# Shaping a nanobody interface against a DUF1801 protein

The starting design was a 123-residue nanobody that sat against a DUF1801 domain-containing protein from Actinomycetota, using all three CDRs and a little framework.

Target sequence: MSSKQVTAHLAKLPQPQKSTLQELRKSILEVIPEAEEVISYGFPGYRINGKIICGFDAFKNHCSFFPHSSLVIPELEKELLNYKTSKGALQFAVDKPLPKSLVRKLIKTRMRLLAETK

Starting nanobody: EVQLLESGGGEVQPGGSLRLSCAASGFKLSDYLVSWYRQAPGKQREWVSTIDEFMGTNYAESVKGRFTISRDNAKNTLYLQMSSLRAEDTAVYYCAKAKDDFEFDDIEDGLYWGQGTLVTVKP

Here is the predicted structure of the unmutated complex.
């Protein structure tokens, strides 16, 4: 799987979801430029050393960010007060990209928790 | 313990309809992204449809407009309503849930799977 597959996935999306997730893709790669882009669970994912760090997809009425951990979103409760969340997904509007600083916090929290589980 | 049990498969004529069910236990469907996959004889499993925690749905291009994914949170059951069935829809259909924290890798290794239910669309 490759960056070509993620590019193709995004190309099929309607606007504004396409632009919004293209911005998210850029933000993720700025935080973890070493990540391998893959299609995981039917949507884009970002893999380091065999572990999926995060992913995202668009739906008709929202976009979602997936930290691939049930621990990340509860830890960032205060930073996420204005978003709809579950343990495994952060919802955002189809035309409102997540701020780069929030994306960094989500990814760094995931990576820290991975490092601590040994 | 996570368990997924598919049912509702069977034989159907082209153009026909079936509704598949996936009874889930050991987790709440409303907390996770859950999906349908299918595997035709001699082929790799392919993604069919997904419903997320916020009721968002997506479909593979080959099934758009013909299949509808849904869930009933009170019954903790996932559904796939299939219509306008074609011979190429013949496959074993699986429901799937992503594994929790620290799960990895390939689609198949990172998912819990059911046992599958066979759908046969007669030529």
């Amino acid at each position: 799987m490759s960056s070509k597959q993620v590019t193709a996935h995004l190309a099929k999306l309607p606007q504004p979801q396409k632009s919004t997730l293209q911005e998210l893709r850029k933000s993720i790669l700025e935080v973890i430029p070493e990540a391998e882009e893959v299609i995981s669970y039917g949507f884009p994912g970002y893999r380091i050393n065999g572990k999926i760090i995060c992913g995202f997809d668009a739906f008709k009425n929202h976009c979602s960010f997936f930290p691939h951990s049930s621990l990340v979103i509860p830890e960032l409760e205060k930073e996420l007060l204005n978003y709809k969340t579950s343990k495994g997904a952060l919802q955002f509007a189809v035309d409102k990209p997540l701020p780069k600083s929030l994306v960094r916090k989500l990814i760094k929290t995931r990576m820290r928790l991975l490092a601590e589980t040994k | 313990e996570v368990q997924l049990l598919e049912s509702g498969g069977g034989e159907v004529q082209p153009g026909g309809s079936l509704r598949l069910s996936c009874a889930a236990s050991g987790f709440k469907l409303s907390d996770y992204l859950v999906s349908w996959y299918r595997q035709a004889p001699g082929k790799q499993r392919e993604w069919v449809s997904t419903i997320d925690e916020f009721m968002g749905t997506n479909y593979a291009e080959s099934v758009k407009g013909r299949f509808t994914i849904s869930r009933d949170n009170a019954k903790n059951t996932l559904y796939l309503q299939m219509s306008s069935l074609r011979a190429e829809d013949t496959a074993v259909y699986y429901c799937a849930k992503a594994k929790d924290d620290f799960e990895f890798d390939d689609i198949e290794d990172g998912l819990y799977w059911g046992q599958g239910t066979l759908v046969t669309v007669k030529p």

Every structure and binding effect here was computed, not measured. Numbering runs sequentially along each chain, without an antibody scheme.

In CDR2, Phe54 lay against target His62, Lys84, Thr85, Ala89 and Gln91. Around it, Asp52 hydrogen-bonded to target His62 and Ser64, Glu53 to target Ser86, and Asn58 to target Asp57. CDR1's Leu33 met target Phe43 and Phe66, and framework Trp47 covered target Gly42. From CDR3, Phe102 reached target Thr117 and Leu111 rested on target Tyr41.

## The CDR2 tip and the CDR3 flank

The first design changed phenylalanine 54 to glycine, glycine 56 to leucine and phenylalanine 104 to methionine, and predicted binding came out weaker than at the start. No reliable pose emerged. Removing the well-surrounded Phe54 ring was a plausible cause, but the swaps could not be judged separately.

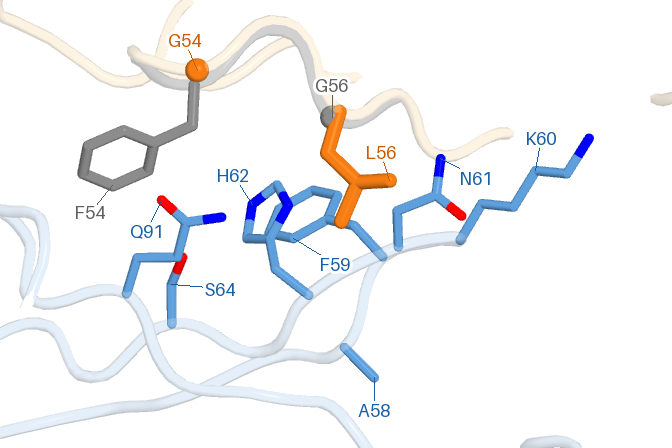
Phenylalanine 54 to glycine and glycine 56 to leucine on the earlier pose, with old side chains gray, new ones orange and target residues, including Phe59, His62 and Gln91, blue. Dashes in these pictures mark polar contacts in a single prediction; a bond that most other predictions lack is treated as absent in the text.

Swapping glycine 110 to alanine made no real difference to modelled binding. Both residues only grazed target Tyr41, so the methyl apparently added little. The starting nanobody remained the working design.

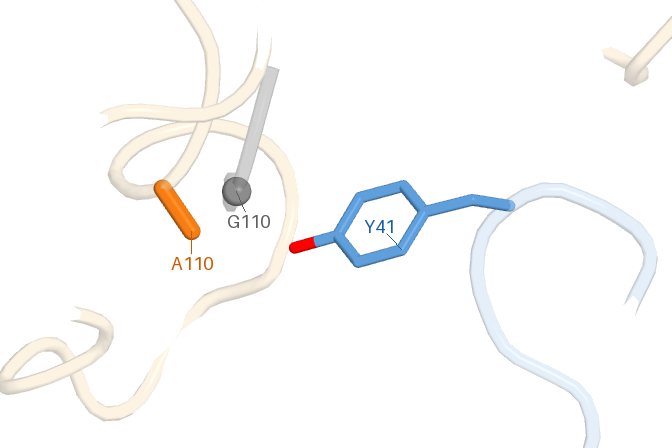
Glycine 110 to alanine beside target Tyr41.

After phenylalanine 54 to tyrosine, aspartate 101 to tyrosine and glycine 110 to proline, predicted binding deteriorated. Binder Asp101 had lightly touched the target's His68 to Ser70 loop, but the variant could not be placed with confidence. The added hydroxyl, the lost charge or the stiffer backbone could each have contributed.

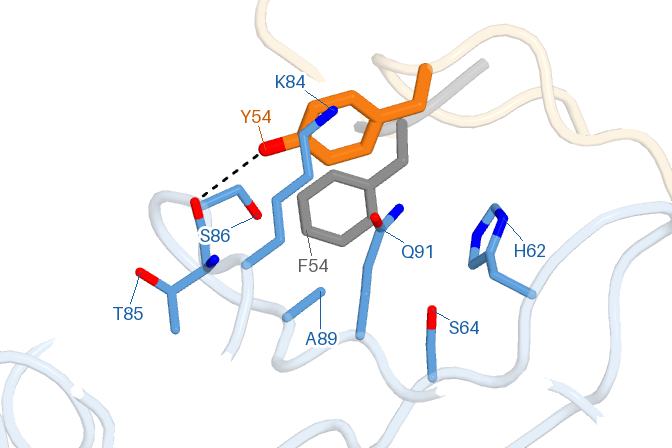
Phenylalanine 54 to tyrosine among target His62, Lys84, Thr85 and Gln91.

## The middle of CDR3

Computationally, the design carrying leucine 29 to valine, aspartate 100 to glutamate and phenylalanine 104 to methionine bound better, and it became the working design. Position 29 had no lasting target contact either way. The longer Glu100 just reached target Ser70, while Met104 brushed target Gly50 and Lys51 but no longer Ile52. Binder Asp52 lost its hydrogen bond to target Ser64. These small changes did not clearly explain the gain or single out a swap.

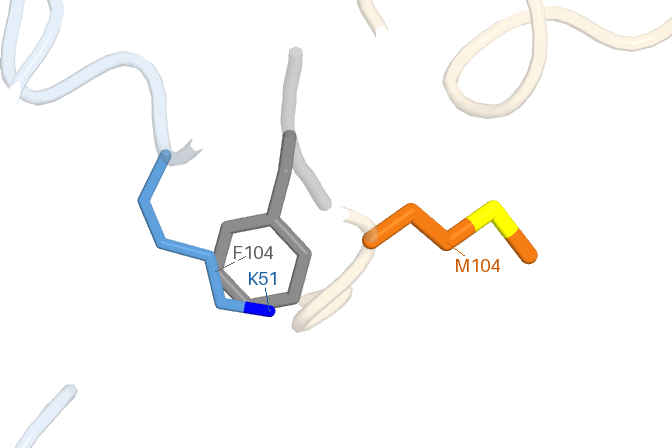
Phenylalanine 104 to methionine near target Lys51, with the old binder laid onto the new pose.

Relative to that working design, glutamate 103 to glycine was predicted to bind far better, and it was carried forward. Glu103 had leaned on and hydrogen-bonded to target Lys51 and Thr117. Gly103 instead paired its backbone with that of target Ile52, in a strand. Nearby, binder Glu100 gained a backbone hydrogen bond with target Ser70, Asp101 a salt bridge with target Arg110, and Phe102 a backbone hydrogen bond to target Tyr41, although Ile107 left target Ser40.

Glycine takes little room and allows unusual backbone angles, which probably let the loop settle closer. A side chain can make contacts and still stand in the way of a better arrangement.

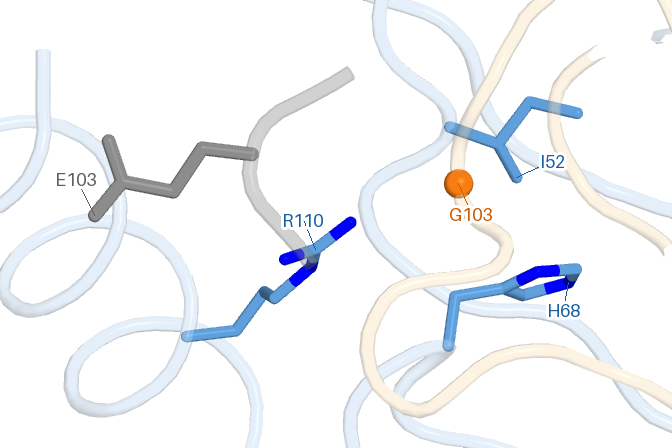
Glutamate 103 to glycine with target Ile52, His68 and Arg110, the old binder laid onto the new pose.

## CDR2 and neighbouring CDR1

For aspartate 52 to leucine, the result was a large predicted loss against the working design. Asp52 had rested on target Phe59 and hydrogen-bonded to His62. Leucine, similar in size but nonpolar, held no stable contact. The pose shifted, bringing binder Leu33 and Thr50 onto target Tyr41 and binder Met55 onto target Phe43. That packing apparently could not compensate, as Glu53 also let go of target Ser86 and Leu33 of target Phe66.

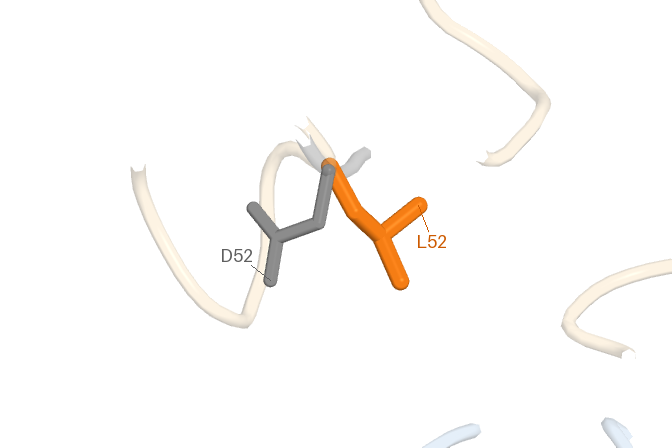
Aspartate 52 to leucine, the old binder laid onto the new pose, with no target residue near enough to draw.

With aspartate 31 to serine, computed binding came out about equal, and the swap was not kept. A glancing contact with target Ser86 disappeared, as did binder Phe54's packing on target Ala89, suggesting that neither mattered much.

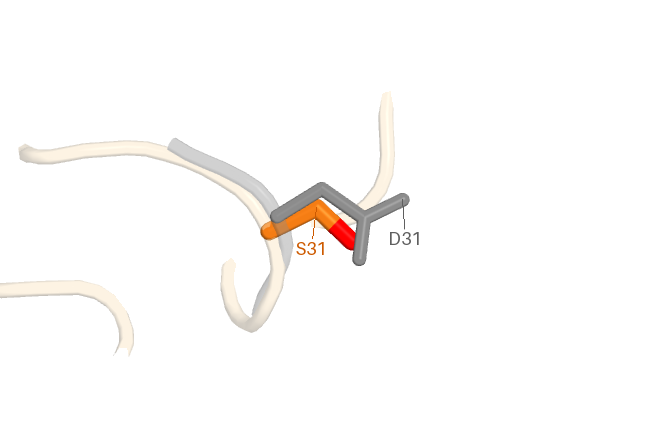
Aspartate 31 to serine, with no target residue close enough to show.

Changing glycine 56 to valine made the nanobody bind far worse in the model. Gly56 had skimmed target Phe59 and His62, whereas Val56 lay against the target's helical Lys12 in a different pose. The original arrangement may have needed glycine's small size or backbone freedom.

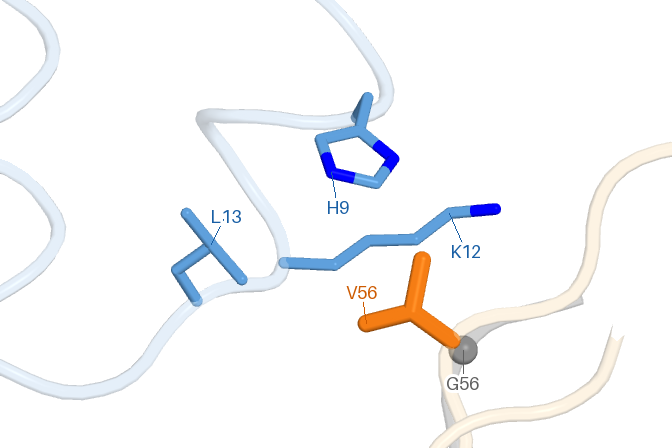
Glycine 56 to valine with target His9, Lys12 and Leu13, the old binder laid onto the new pose.

Predicted binding after phenylalanine 54 to aspartate deteriorated sharply, and no dependable pose remained. The ring had spanned target His62, Lys84, Thr85, Ala89 and Gln91. A small carboxylate is costly to bury and probably could not replace that surface, even with a lysine nearby.

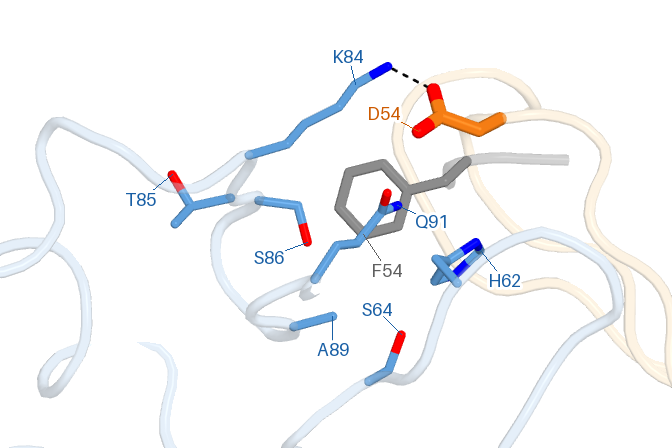
Phenylalanine 54 to aspartate among target His62, Lys84, Ala89 and Gln91.

## The rim at target Tyr41 and the patch around target His62

The design carrying aspartate 106 to leucine compared unfavorably with the working design in computed binding. Either residue made only faint contact with target Tyr41, so the contacts left this loss unexplained.

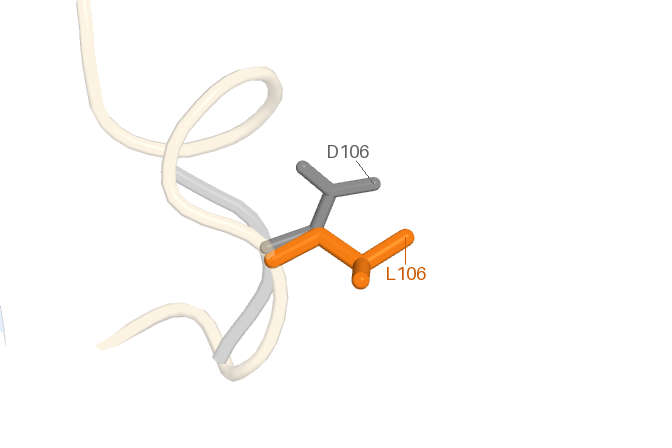
Aspartate 106 to leucine, with no target residue within drawing range.

Relative to the working design, glycine 56 to asparagine was expected to bind far worse. Where glycine had sat lightly by target Phe59 and His62, asparagine gave no trustworthy placement. It often stands in for glycine in turns, so its failure alongside valine suggested a shortage of room.

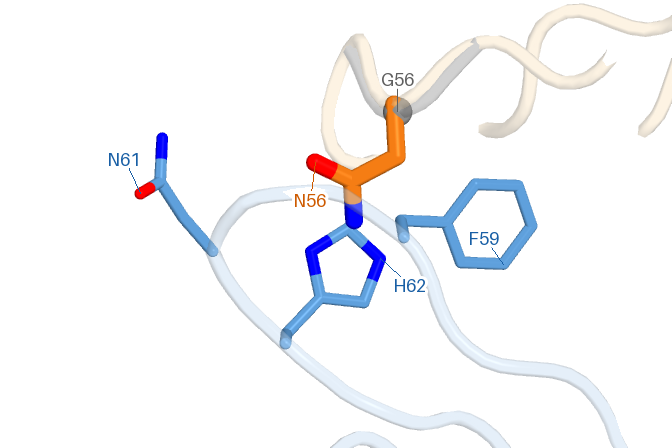
Glycine 56 to asparagine on the earlier pose, beside target Phe59, Asn61 and His62.

For glutamate 53 to aspartate, the computed result was a large loss. The shorter acid still touched and hydrogen-bonded to target Ser86. Contacts even appeared elsewhere, from binder Leu33, Asp52 and Met104 to target Phe43, Ser64 and Lys51 respectively. Shorter reach might have strained the geometry, but the contacts themselves did not account for the drop.

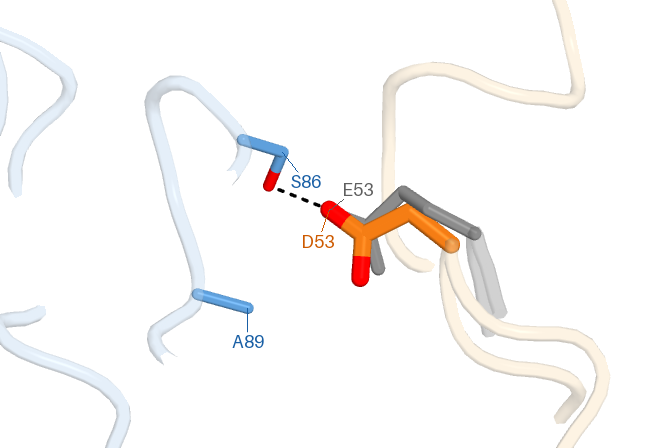
Glutamate 53 to aspartate beside target Ser86 and Ala89.

With aspartate 52 to leucine, phenylalanine 54 to aspartate and aspartate 106 to leucine together, predicted binding came out far weaker. The pose was uncertain. Each swap had hurt alone, and moving the acid from position 52 to 54, both neighbours of target His62, rescued nothing.

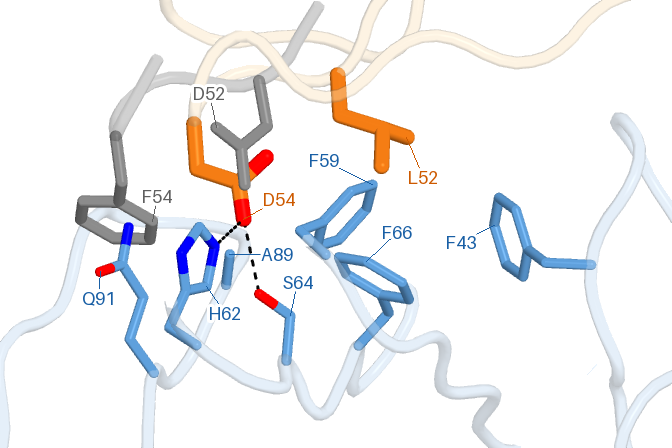
Phenylalanine 54 to aspartate and aspartate 52 to leucine near target Phe59, His62, Ser64 and Gln91.

Swapping phenylalanine 54 to leucine made modelled binding far worse. Leucine still met target His62, Lys84 and Gln91 but missed Thr85 and Ala89, and binder Met104 lost its backbone hydrogen bond to target Tyr41. Being hydrophobic seemed insufficient here, and the broad, flat ring probably fitted better.

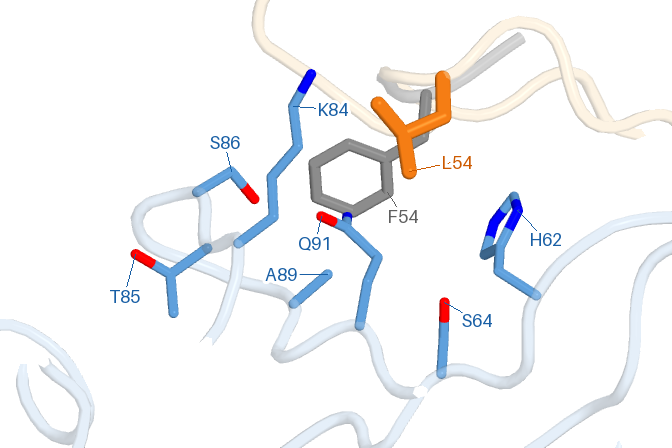
Phenylalanine 54 to leucine among target His62, Lys84, Thr85 and Gln91.

## The ends of CDR3 and the CDR2 tip

After glycine 110 to lysine, predicted binding fell steeply. Lysine lay against target Tyr41, which glycine had only grazed. Binder Ala98 also gained contact there, as did Leu33 with target Phe43 and Asp52 with target Ser64. However, hydrogen bonds involving backbone were lost from binder Asn58, Glu100 and Phe102 to target Ala58, Ser70 and His68 respectively. Since alanine had been tolerated in the starting design, lysine's length or charge probably unseated the loop.

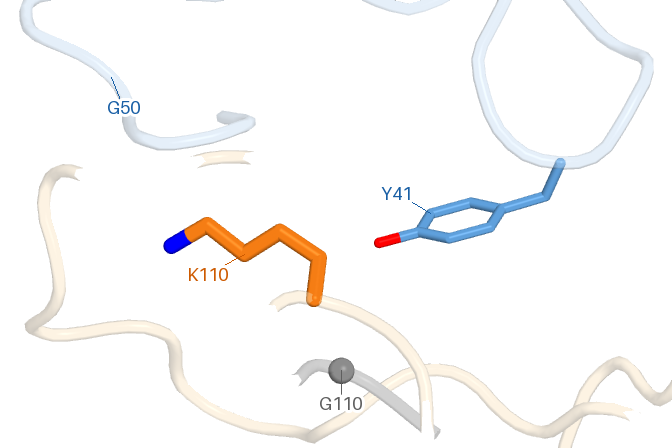
Glycine 110 to lysine beside target Tyr41 and Gly50.

Computationally, the design carrying glutamate 53 to aspartate, phenylalanine 54 to aspartate and aspartate 106 to leucine bound far less well than the working design. No convincing pose was found, as with Asp54 alone, and each swap had already been unfavorable separately.

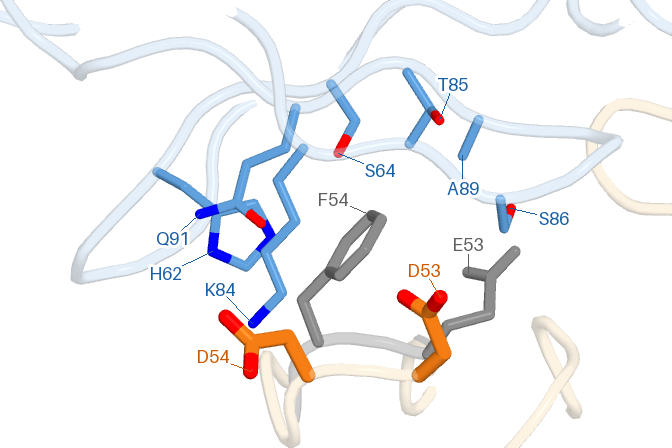
Phenylalanine 54 to aspartate and glutamate 53 to aspartate on the earlier pose, near target His62, Lys84, Ser86 and Gln91.

Relative to the working design, alanine 98 to proline was predicted to bind better, and it was kept. Neither residue consistently touched the target, but binder Glu100 now rested on target Leu71 and binder Phe102 on target Ser69. Proline restricts the backbone, so it may have steered CDR3 from its base into a closer fit.

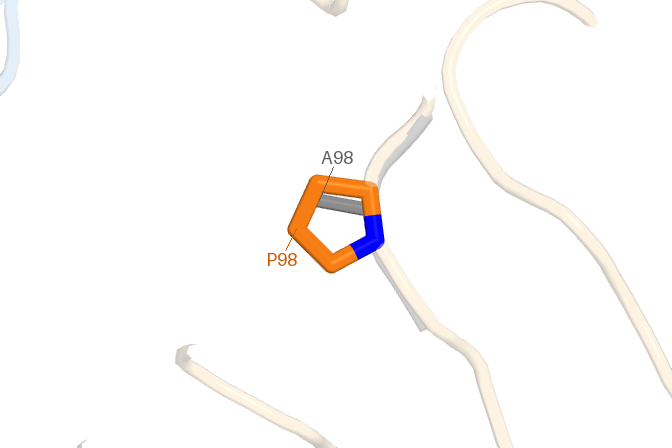
Alanine 98 to proline, with no target residue near enough to appear.

## The whole interface

That last design was the best overall, with predicted binding far better than the start. It carried Val29, Pro98, Glu100, Gly103 and Met104.

Final nanobody: EVQLLESGGGEVQPGGSLRLSCAASGFKVSDYLVSWYRQAPGKQREWVSTIDEFMGTNYAESVKGRFTISRDNAKNTLYLQMSSLRAEDTAVYYCAKPKEDFGMDDIEDGLYWGQGTLVTVKP

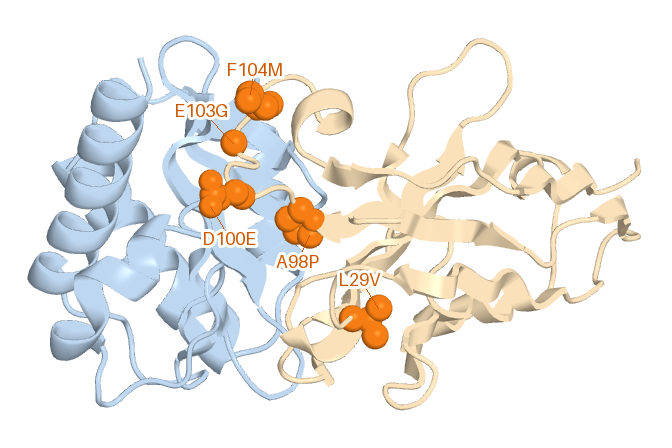
The final complex, with the target pale blue, the binder pale orange and side chains that differ from the start as orange spheres.

The predictions favored leaving CDR2 intact: a polar Asp52 bonded to target His62, a full-length Glu53 at target Ser86, the Phe54 ring against target His62, Lys84, Thr85 and Gln91, and glycine at 56. Binder Asn58 added hydrogen bonds, while Leu33, Trp47, Ile107 and Leu111 supplied hydrophobic contact at target Phe66 or Tyr41, though none of these was varied.

In CDR3, they favored proline at 98 and glycine at 103, in a loop whose backbone bonded to target Tyr41, Ile52, His68 and Ser70. Binder Asp101 and Asp105 provided acids for target Arg110 and Arg47. They argued against leucine at binder 52 or 106, shortening 53, losing the ring at 54, adding bulk at 56 and placing lysine at 110. Overall, the modelled target preferred a close backbone fit to extra packing gained at the cost of existing hydrogen bonds.